Client: The target is an AraC family transcriptional regulator from Nocardiaceae, or possibly one domain of it: MSHDEIVIKSVPGVRVAELTGTAGGFDPERIGPVVKPLFGALMDGLADAGIEGVGPAVAYYERTPVGEDVVVHAGIPVSPEVRSGRGFAVLDLPEIPRAATLVYRGAMEHVLPAWRSLEQWIDENGYRADGPARERYLVYTENPDDWVTELQVPVTAS

The starting nanobody, numbered sequentially along its chain: QVKLEESGGGLVQAGGSLRLSCAASGSINSIQIMGWFRQAPGKEREFVADIETGDGETYYADSVKGRFTIYRDNYKNTVYLQMNSLKPEDTAVYYCNAFVLVLLESYWGQGTQVTVSS

Folding the sequences together gives this model.
Amino acid sequence: MSHDEIVIKSVPGVRVAELTGTAGGFDPERIGPVVKPLFGALMDGLADAGIEGVGPAVAYYERTPVGEDVVVHAGIPVSPEVRSGRGFAVLDLPEIPRAATLVYRGAMEHVLPAWRSLEQWIDENGYRADGPARERYLVYTENPDDWVTELQVPVTAS
Amino acid sequence: QVKLEESGGGLVQAGGSLRLSCAASGSINSIQIMGWFRQAPGKEREFVADIETGDGETYYADSVKGRFTIYRDNYKNTVYLQMNSLKPEDTAVYYCNAFVLVLLESYWGQGTQVTVSS
Repeated sequence: MSHDEIVIKSVPGVRVAELTGTAGGFDPERIGPVVKPLFGALMDGLADAGIEGVGPAVAYYERTPVGEDVVVHAGIPVSPEVRSGRGFAVLDLPEIPRAATLVYRGAMEHVLPAWRSLEQWIDENGYRADGPARERYLVYTENPDDWVTELQVPVTAS
Repeated sequence: QVKLEESGGGLVQAGGSLRLSCAASGSINSIQIMGWFRQAPGKEREFVADIETGDGETYYADSVKGRFTIYRDNYKNTVYLQMNSLKPEDTAVYYCNAFVLVLLESYWGQGTQVTVSS
């Protein structure tokens, strides 16, 4: 099942407008309440600045060195001409030369098995994770069961 | 680091029941999924059941739905697999597994043998 959906590919670098927040853990029920307001605030800030998003939103996550807290990064791709913004950061997410990717279909509260399948594939196929993973939200509608999210893990040969 | 210890395997007649236990220790707050896989002789390891540590959502392989139940004791950091209506094809070594998302790593127990005789 998940093996048929996993693809190694390059992911181009992208300029994003970004906001960050902190969650108490990696569970979807702890991440969702943090990331949703961040994207809301980010969309408001872009609208106020007259800046249009130019691609699917992206999230990525970092664990703090101590404890269980997670830094949540919410990003919306913007044109390379955008240099700065009021109320959000503008930065370049780097290219990922090799990413293991899996397309997950469904509501995000059920995403953990997809991440587990991707990790197992990476290990079984002679790779290791090499950088922060990303979620790229390809389809985002009023019905969460119709959502489509690409999971991306930077990898290197182990 | 996460350490897993399984127990509860054994020999049982077809139609019988067993309960497997898996106790987790170490960095247990980092675990997002605990679950069970099994491997019969000469076969590849296969998924049996998962439970998410956050909301308690469960997932089962089709071959065990309705017969097996996974559940968790939060106080003991222990996951159980209740196996009912056992069949000879359930004979396998059963492995506990824990998934830590932030590390993109799984941890495995040493396995416990389940043998179902006719």

Consultant: Every structure and outcome here is computed, and none comes from measurement.

Client: The first variant makes D50G and E52D in the nanobody's CDR2. D50 forms a salt bridge with target R116, and E52 rests on target L112. What happens?

Consultant: Predicted affinity is lower, and no reliable pose emerges. Glycine cannot keep the salt bridge and aspartate has less reach, so either could be responsible. The starting design remains the parent.

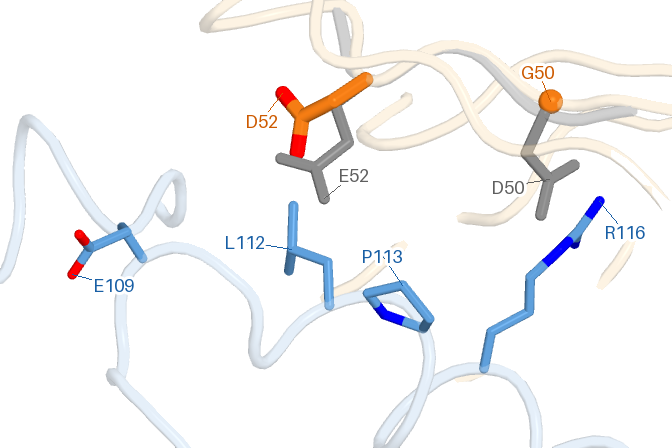
D50G and E52D overlaid on the parent's pose near target L112 and R116, with old side chains gray, new ones orange and target residues blue. Only one of the repeated predictions is pictured each time, with dashes for its possible hydrogen bonds; the text goes by what most predictions agree on, which may be fewer bonds.

Client: What about L104F in CDR3? The leucine lies against target W115, E119 and V153.

Consultant: This is predicted to improve binding. Phenylalanine keeps those neighbors and adds target L118, I122 and A129, probably filling a largely hydrophobic pocket more completely. The variant becomes the parent.

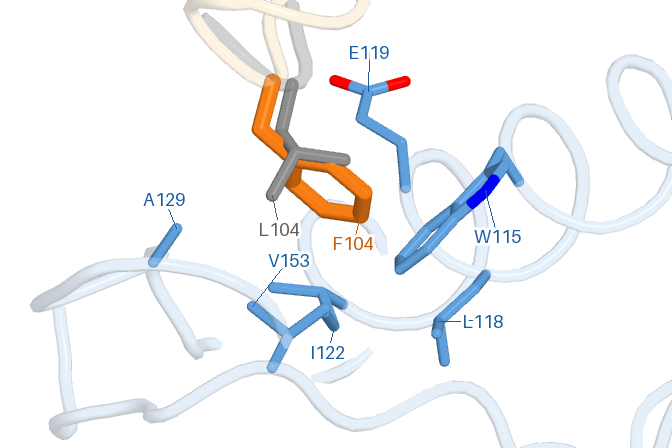
L104F among target W115, L118, E119, I122, A129 and V153.

Client: And L101I with F104I? In CDR3, L101 touches target F26 and W115, while F104 occupies that pocket.

Consultant: The variant is far less likely to bind, by the model, and its placement is uncertain. Both side chains stay hydrophobic, so shape may be the issue: isoleucine branches close to the backbone and lacks the ring's bulk. The two effects cannot be separated.

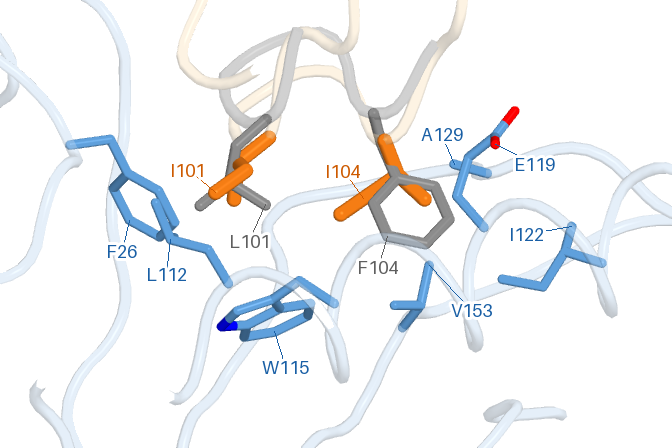
L101I and F104I with target F26, W115, I122 and V153.

Client: How do F99W and E105R fare in CDR3? F99 sits on target W115, R116 and E119, and E105 only grazes E119.

Consultant: Predicted affinity is much lower, with no dependable pose. Arginine might seem to suit the acidic target E119, but nothing shows such a pairing. Tryptophan could be too bulky, or the charge reversal could disturb the loop.

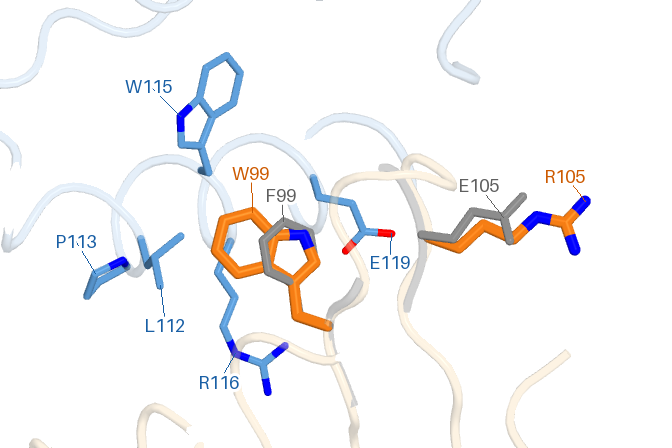
F99W and E105R overlaid on the parent's pose by target W115, R116 and E119.

Client: Suppose F104R alone, replacing the ring that lies between target W115, I122 and V153?

Consultant: It is predicted to impair binding severely, and the model cannot settle on a complex. Burying a charge among hydrophobic side chains is probably too costly, even with target E119 nearby.

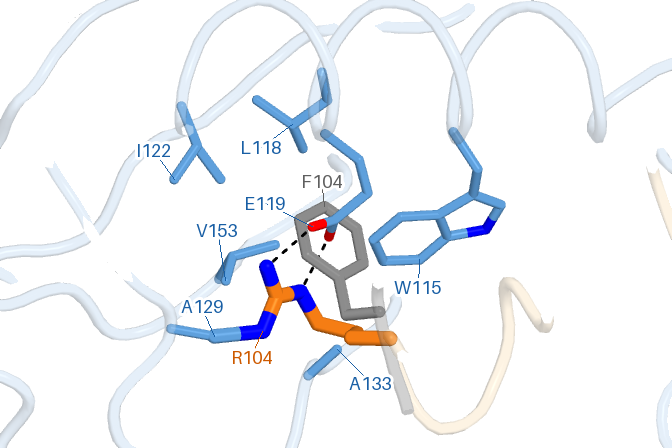
F104R with target W115, E119, I122 and V153.

Client: Next come E52V and N97E. The nanobody's E52 contacts target L112, and N97 in CDR3 hydrogen-bonds to target R116.

Consultant: By the model, this variant is much less likely to bind, and it has no trustworthy pose. Glutamate could pair with arginine in principle, but its extra length and charge may not fit here. Valine could also contribute.

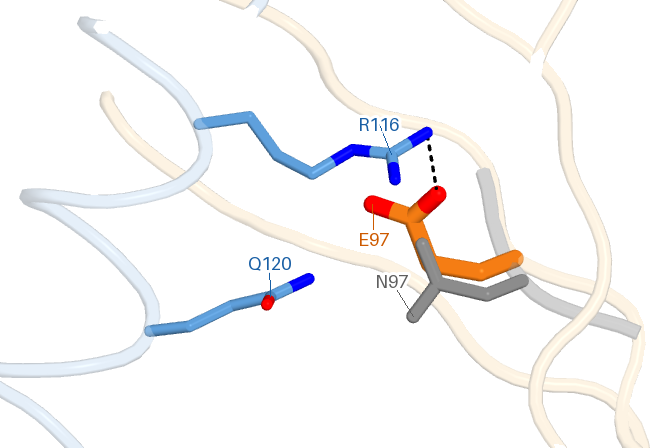
N97E beside target R116 and Q120.

Client: What of I33F with E52I? I33 in CDR1 touches target L112 and R116, and E52 touches L112.

Consultant: Predicted affinity is much higher. Both new side chains keep the old contacts and reach target P113, plausibly covering this helix's nonpolar face better. Elsewhere, the nanobody's S27 and N29 gain contacts with target E68, V102 trades target F26 for V70, and F99 leaves target W115. This is the new parent, though the variant cannot apportion the credit.

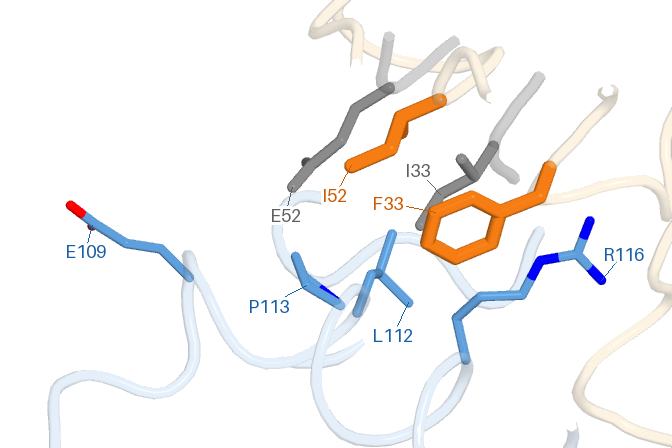
I33F and E52I with target L112, P113 and R116.

Client: Then L103I and S106G in CDR3? L103 leans on target R63, and S106 hydrogen-bonds to target E119.

Consultant: Together they are predicted to impair binding greatly, leaving no convincing pose. Glycine removes the hydroxyl and may loosen the loop, while isoleucine may restrict it awkwardly. Either could matter.

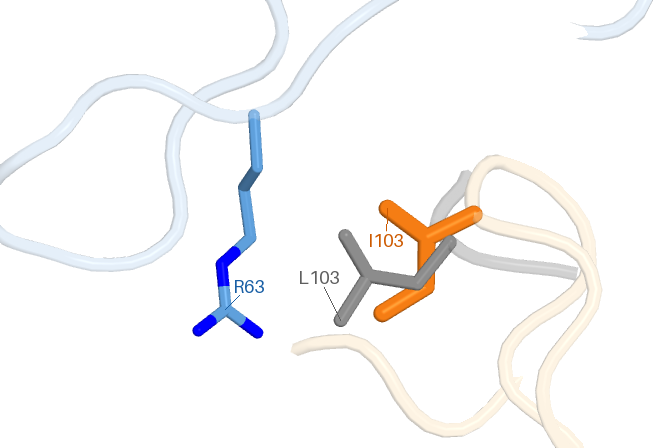
L103I overlaid on the parent's pose next to target R63.

Client: How about N97D, changing only the asparagine that hydrogen-bonds to target R116?

Consultant: Predicted affinity falls sharply, and the pose is unresolved. Aspartate is about the same size, so the neutral amide seems important, which also fits the N97E result. With the nanobody's D50 already paired to R116, another acid may be hard to accommodate.

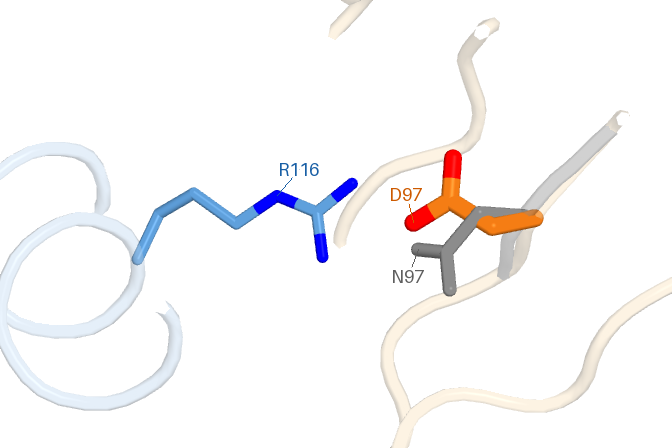
N97D overlaid on the parent's pose at target R116.

Client: And N29G with F99L? N29 in CDR1 makes a backbone hydrogen bond to target E68, and F99 now lies on target R116 and E119.

Consultant: The pair is far less likely to bind, by the model. Both positions keep their contacts, while the nanobody's S27 loses target E68 and V102 regains target F26. That explains little, though a smaller packing surface or a floppier CDR1 might be responsible.

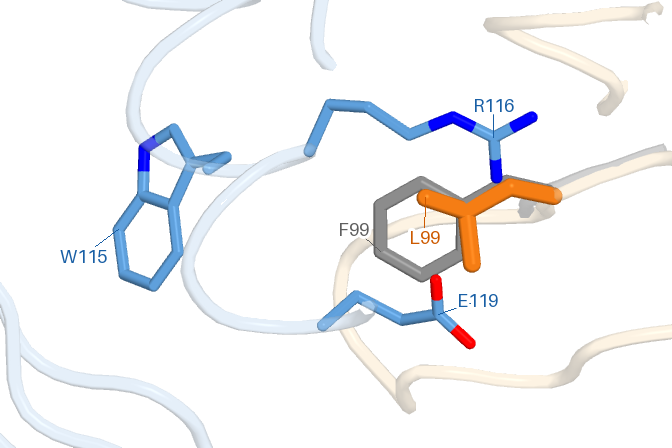
F99L with target W115, R116 and E119.

Client: What does Y59R do? This CDR2 tyrosine rests against target P113.

Consultant: It is predicted to impair binding. The new arginine comes close to target R116, so like-charge repulsion probably adds to the loss of the ring's contact with proline.

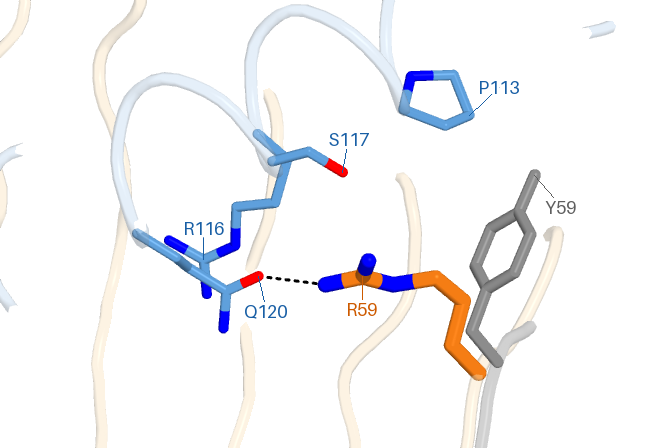
Y59R near target P113, R116, S117 and Q120.

Client: Now V102P and F104L, both in CDR3. V102 contacts target Y61, E62, R63 and V70, and F104 fills its pocket.

Consultant: Predicted affinity is far lower. Proline gains target F26 but loses R63, leucine gives up target L118, I122 and A129, and the nanobody's F99 regains target W115. An underfilled pocket fits the earlier L104F result, although proline may share the blame.

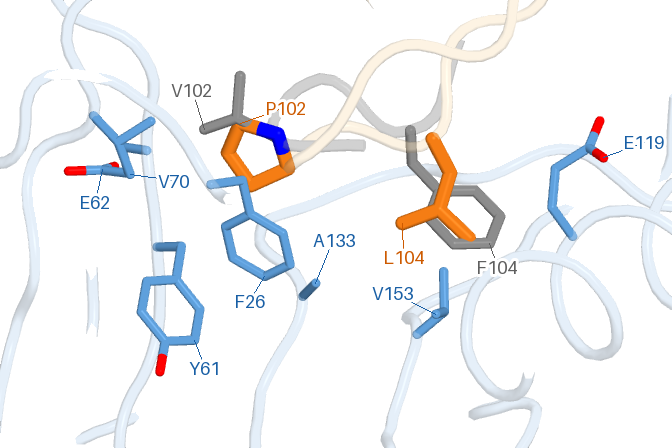
V102P and F104L with target F26, Y61, E62, V70, E119 and V153.

Client: What about F104Y, adding a hydroxyl to the ring that touches target W115, I122, A129 and V153?

Consultant: That makes the nanobody much less likely to bind, by the model, with no clear pose. The pocket may lack room or a partner for the hydroxyl, so being aromatic is apparently insufficient.

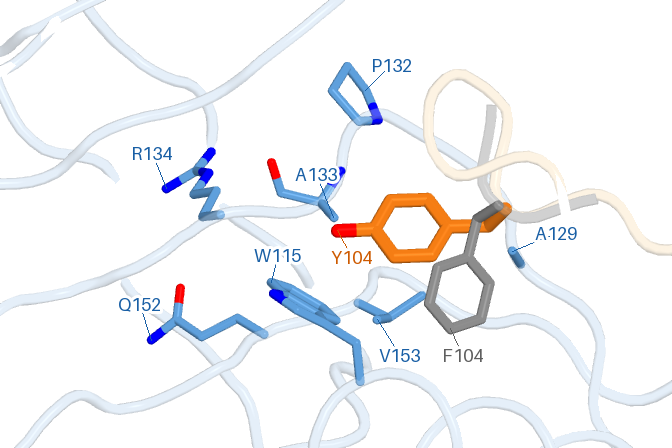
F104Y overlaid on the parent's pose among target W115, A129, A133 and V153.

Client: And F33Y with D50S? The nanobody's F33 covers target L112, P113 and R116, while D50 makes the salt bridge to R116.

Consultant: These are predicted to impair binding heavily, and the complex is poorly defined. Serine removes the charge pairing, and tyrosine may push a hydroxyl into close packing. Both variants that replace D50 fare worse, but neither isolates it.

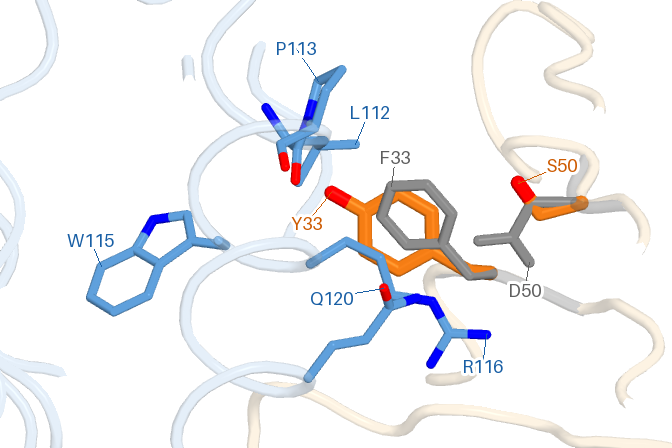
F33Y and D50S overlaid on the parent's pose by target L112, P113 and R116.

Client: What happens with L103P, at the CDR3 leucine leaning on target R63?

Consultant: Predicted affinity is higher. Proline itself hardly meets R63, but the neighboring V102 gains a backbone hydrogen bond to it and swaps target V70 for F26. The nanobody's F99 recovers target W115, while S27 loses target E68. Proline probably holds the loop in a favorable shape, and this variant becomes the parent.

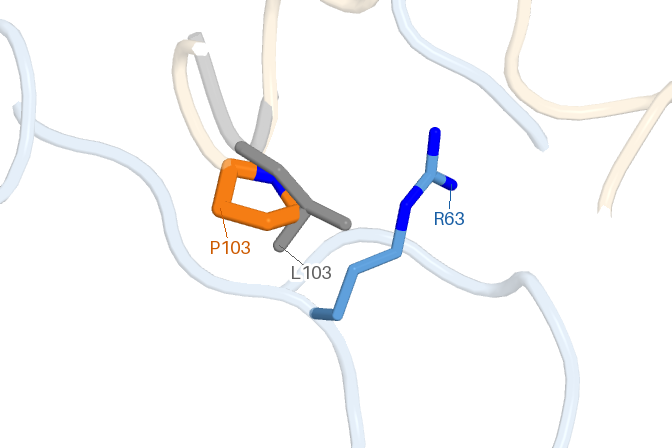
L103P beside target R63.

Client: How about E57K in CDR2? In this parent, the glutamate has no consistent target contact.

Consultant: Predicted affinity is about the same. Lysine finds no steady partner either, which probably explains why the charge reversal is tolerated. The parent keeps E57.

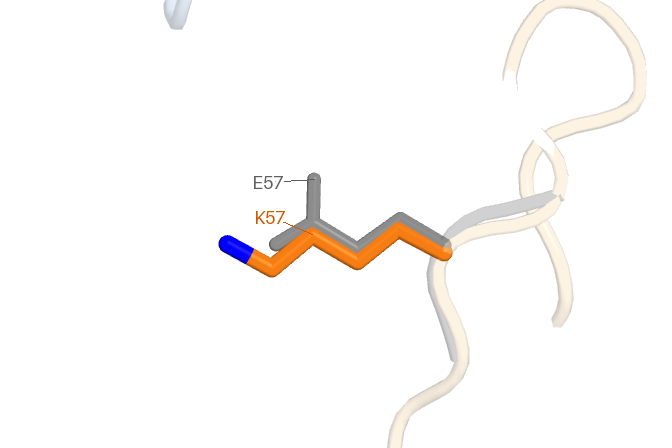
E57K, with no target residue close enough to be drawn.

Client: And I52E, restoring the starting CDR2 residue? The isoleucine touches target L112 and P113.

Consultant: The variant is about as likely to bind as the parent, by the model. Glutamate keeps L112 and loses P113, suggesting that I33F supplied most of the earlier joint gain. The parent retains I52.

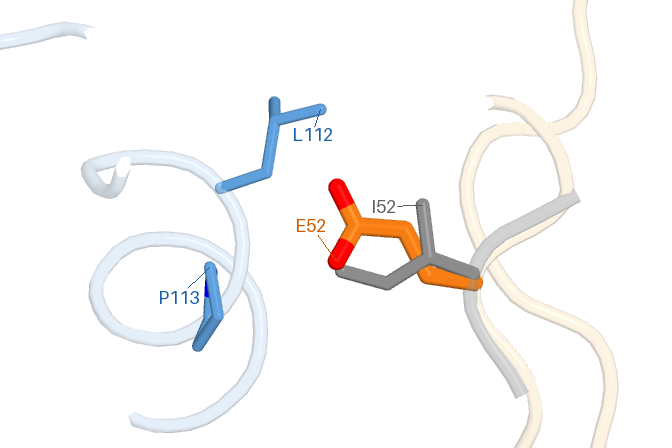
I52E with target L112 and P113.

Client: What about F104L by itself? Here the ring contacts target W115, E119, I122, A129 and V153.

Consultant: It is predicted to impair binding greatly. Leucine loses target W115 and I122, and the nanobody's S106 exchanges packing on target E119 for a backbone hydrogen bond. This supports the inference that leucine underfills the pocket.

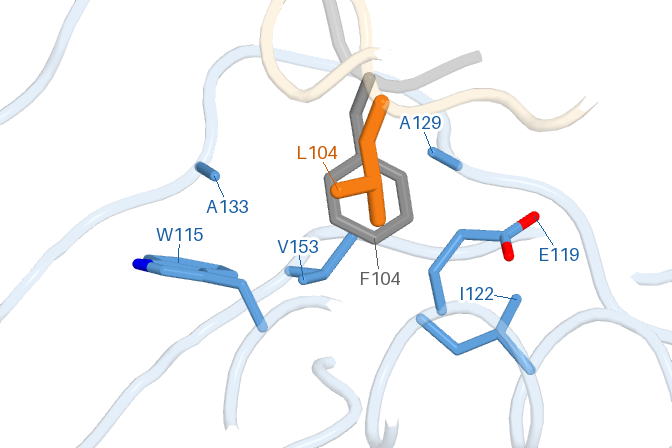
F104L with target W115, E119, I122, A129 and V153.

Client: Which design is best overall?

Consultant: The one carrying I33F, E52I, L103P and L104F, with a confidently modeled interface and much higher predicted affinity than the start: QVKLEESGGGLVQAGGSLRLSCAASGSINSIQFMGWFRQAPGKEREFVADIITGDGETYYADSVKGRFTIYRDNYKNTVYLQMNSLKPEDTAVYYCNAFVLVPFESYWGQGTQVTVSS

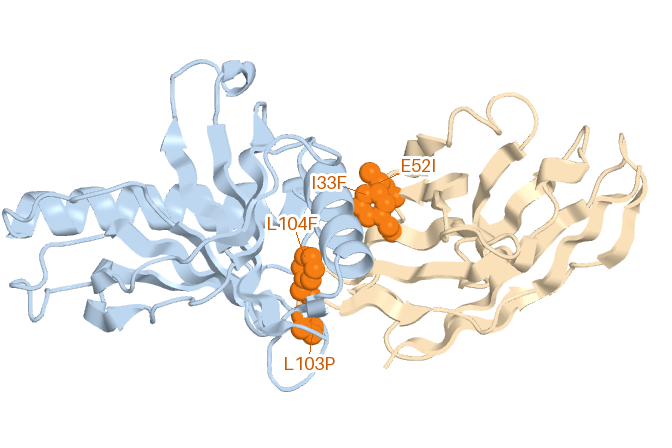
The final complex, with the target pale blue, the nanobody pale orange and side chains differing from the start as orange spheres.

Client: So what does this target want from a binder?

Consultant: The predictions favor phenylalanine at nanobody position 104, in the pocket formed by target W115, I122, A129 and V153, and apparently at 33, over target L112, P113 and R116. They favor proline at 103, probably for loop shape, and neutral N97 against target R116. The nanobody's D50 salt bridge, S106 hydrogen bond and hydrophobic F99, L101 and V102 also look worth keeping, though they only change in pairs of mutations. Position 52 accepts isoleucine or glutamate, and 57 either charge.

The predictions argue against smaller, charged or hydroxyl-bearing side chains at 104, an acid at 97, and arginine at 59, close to target R116.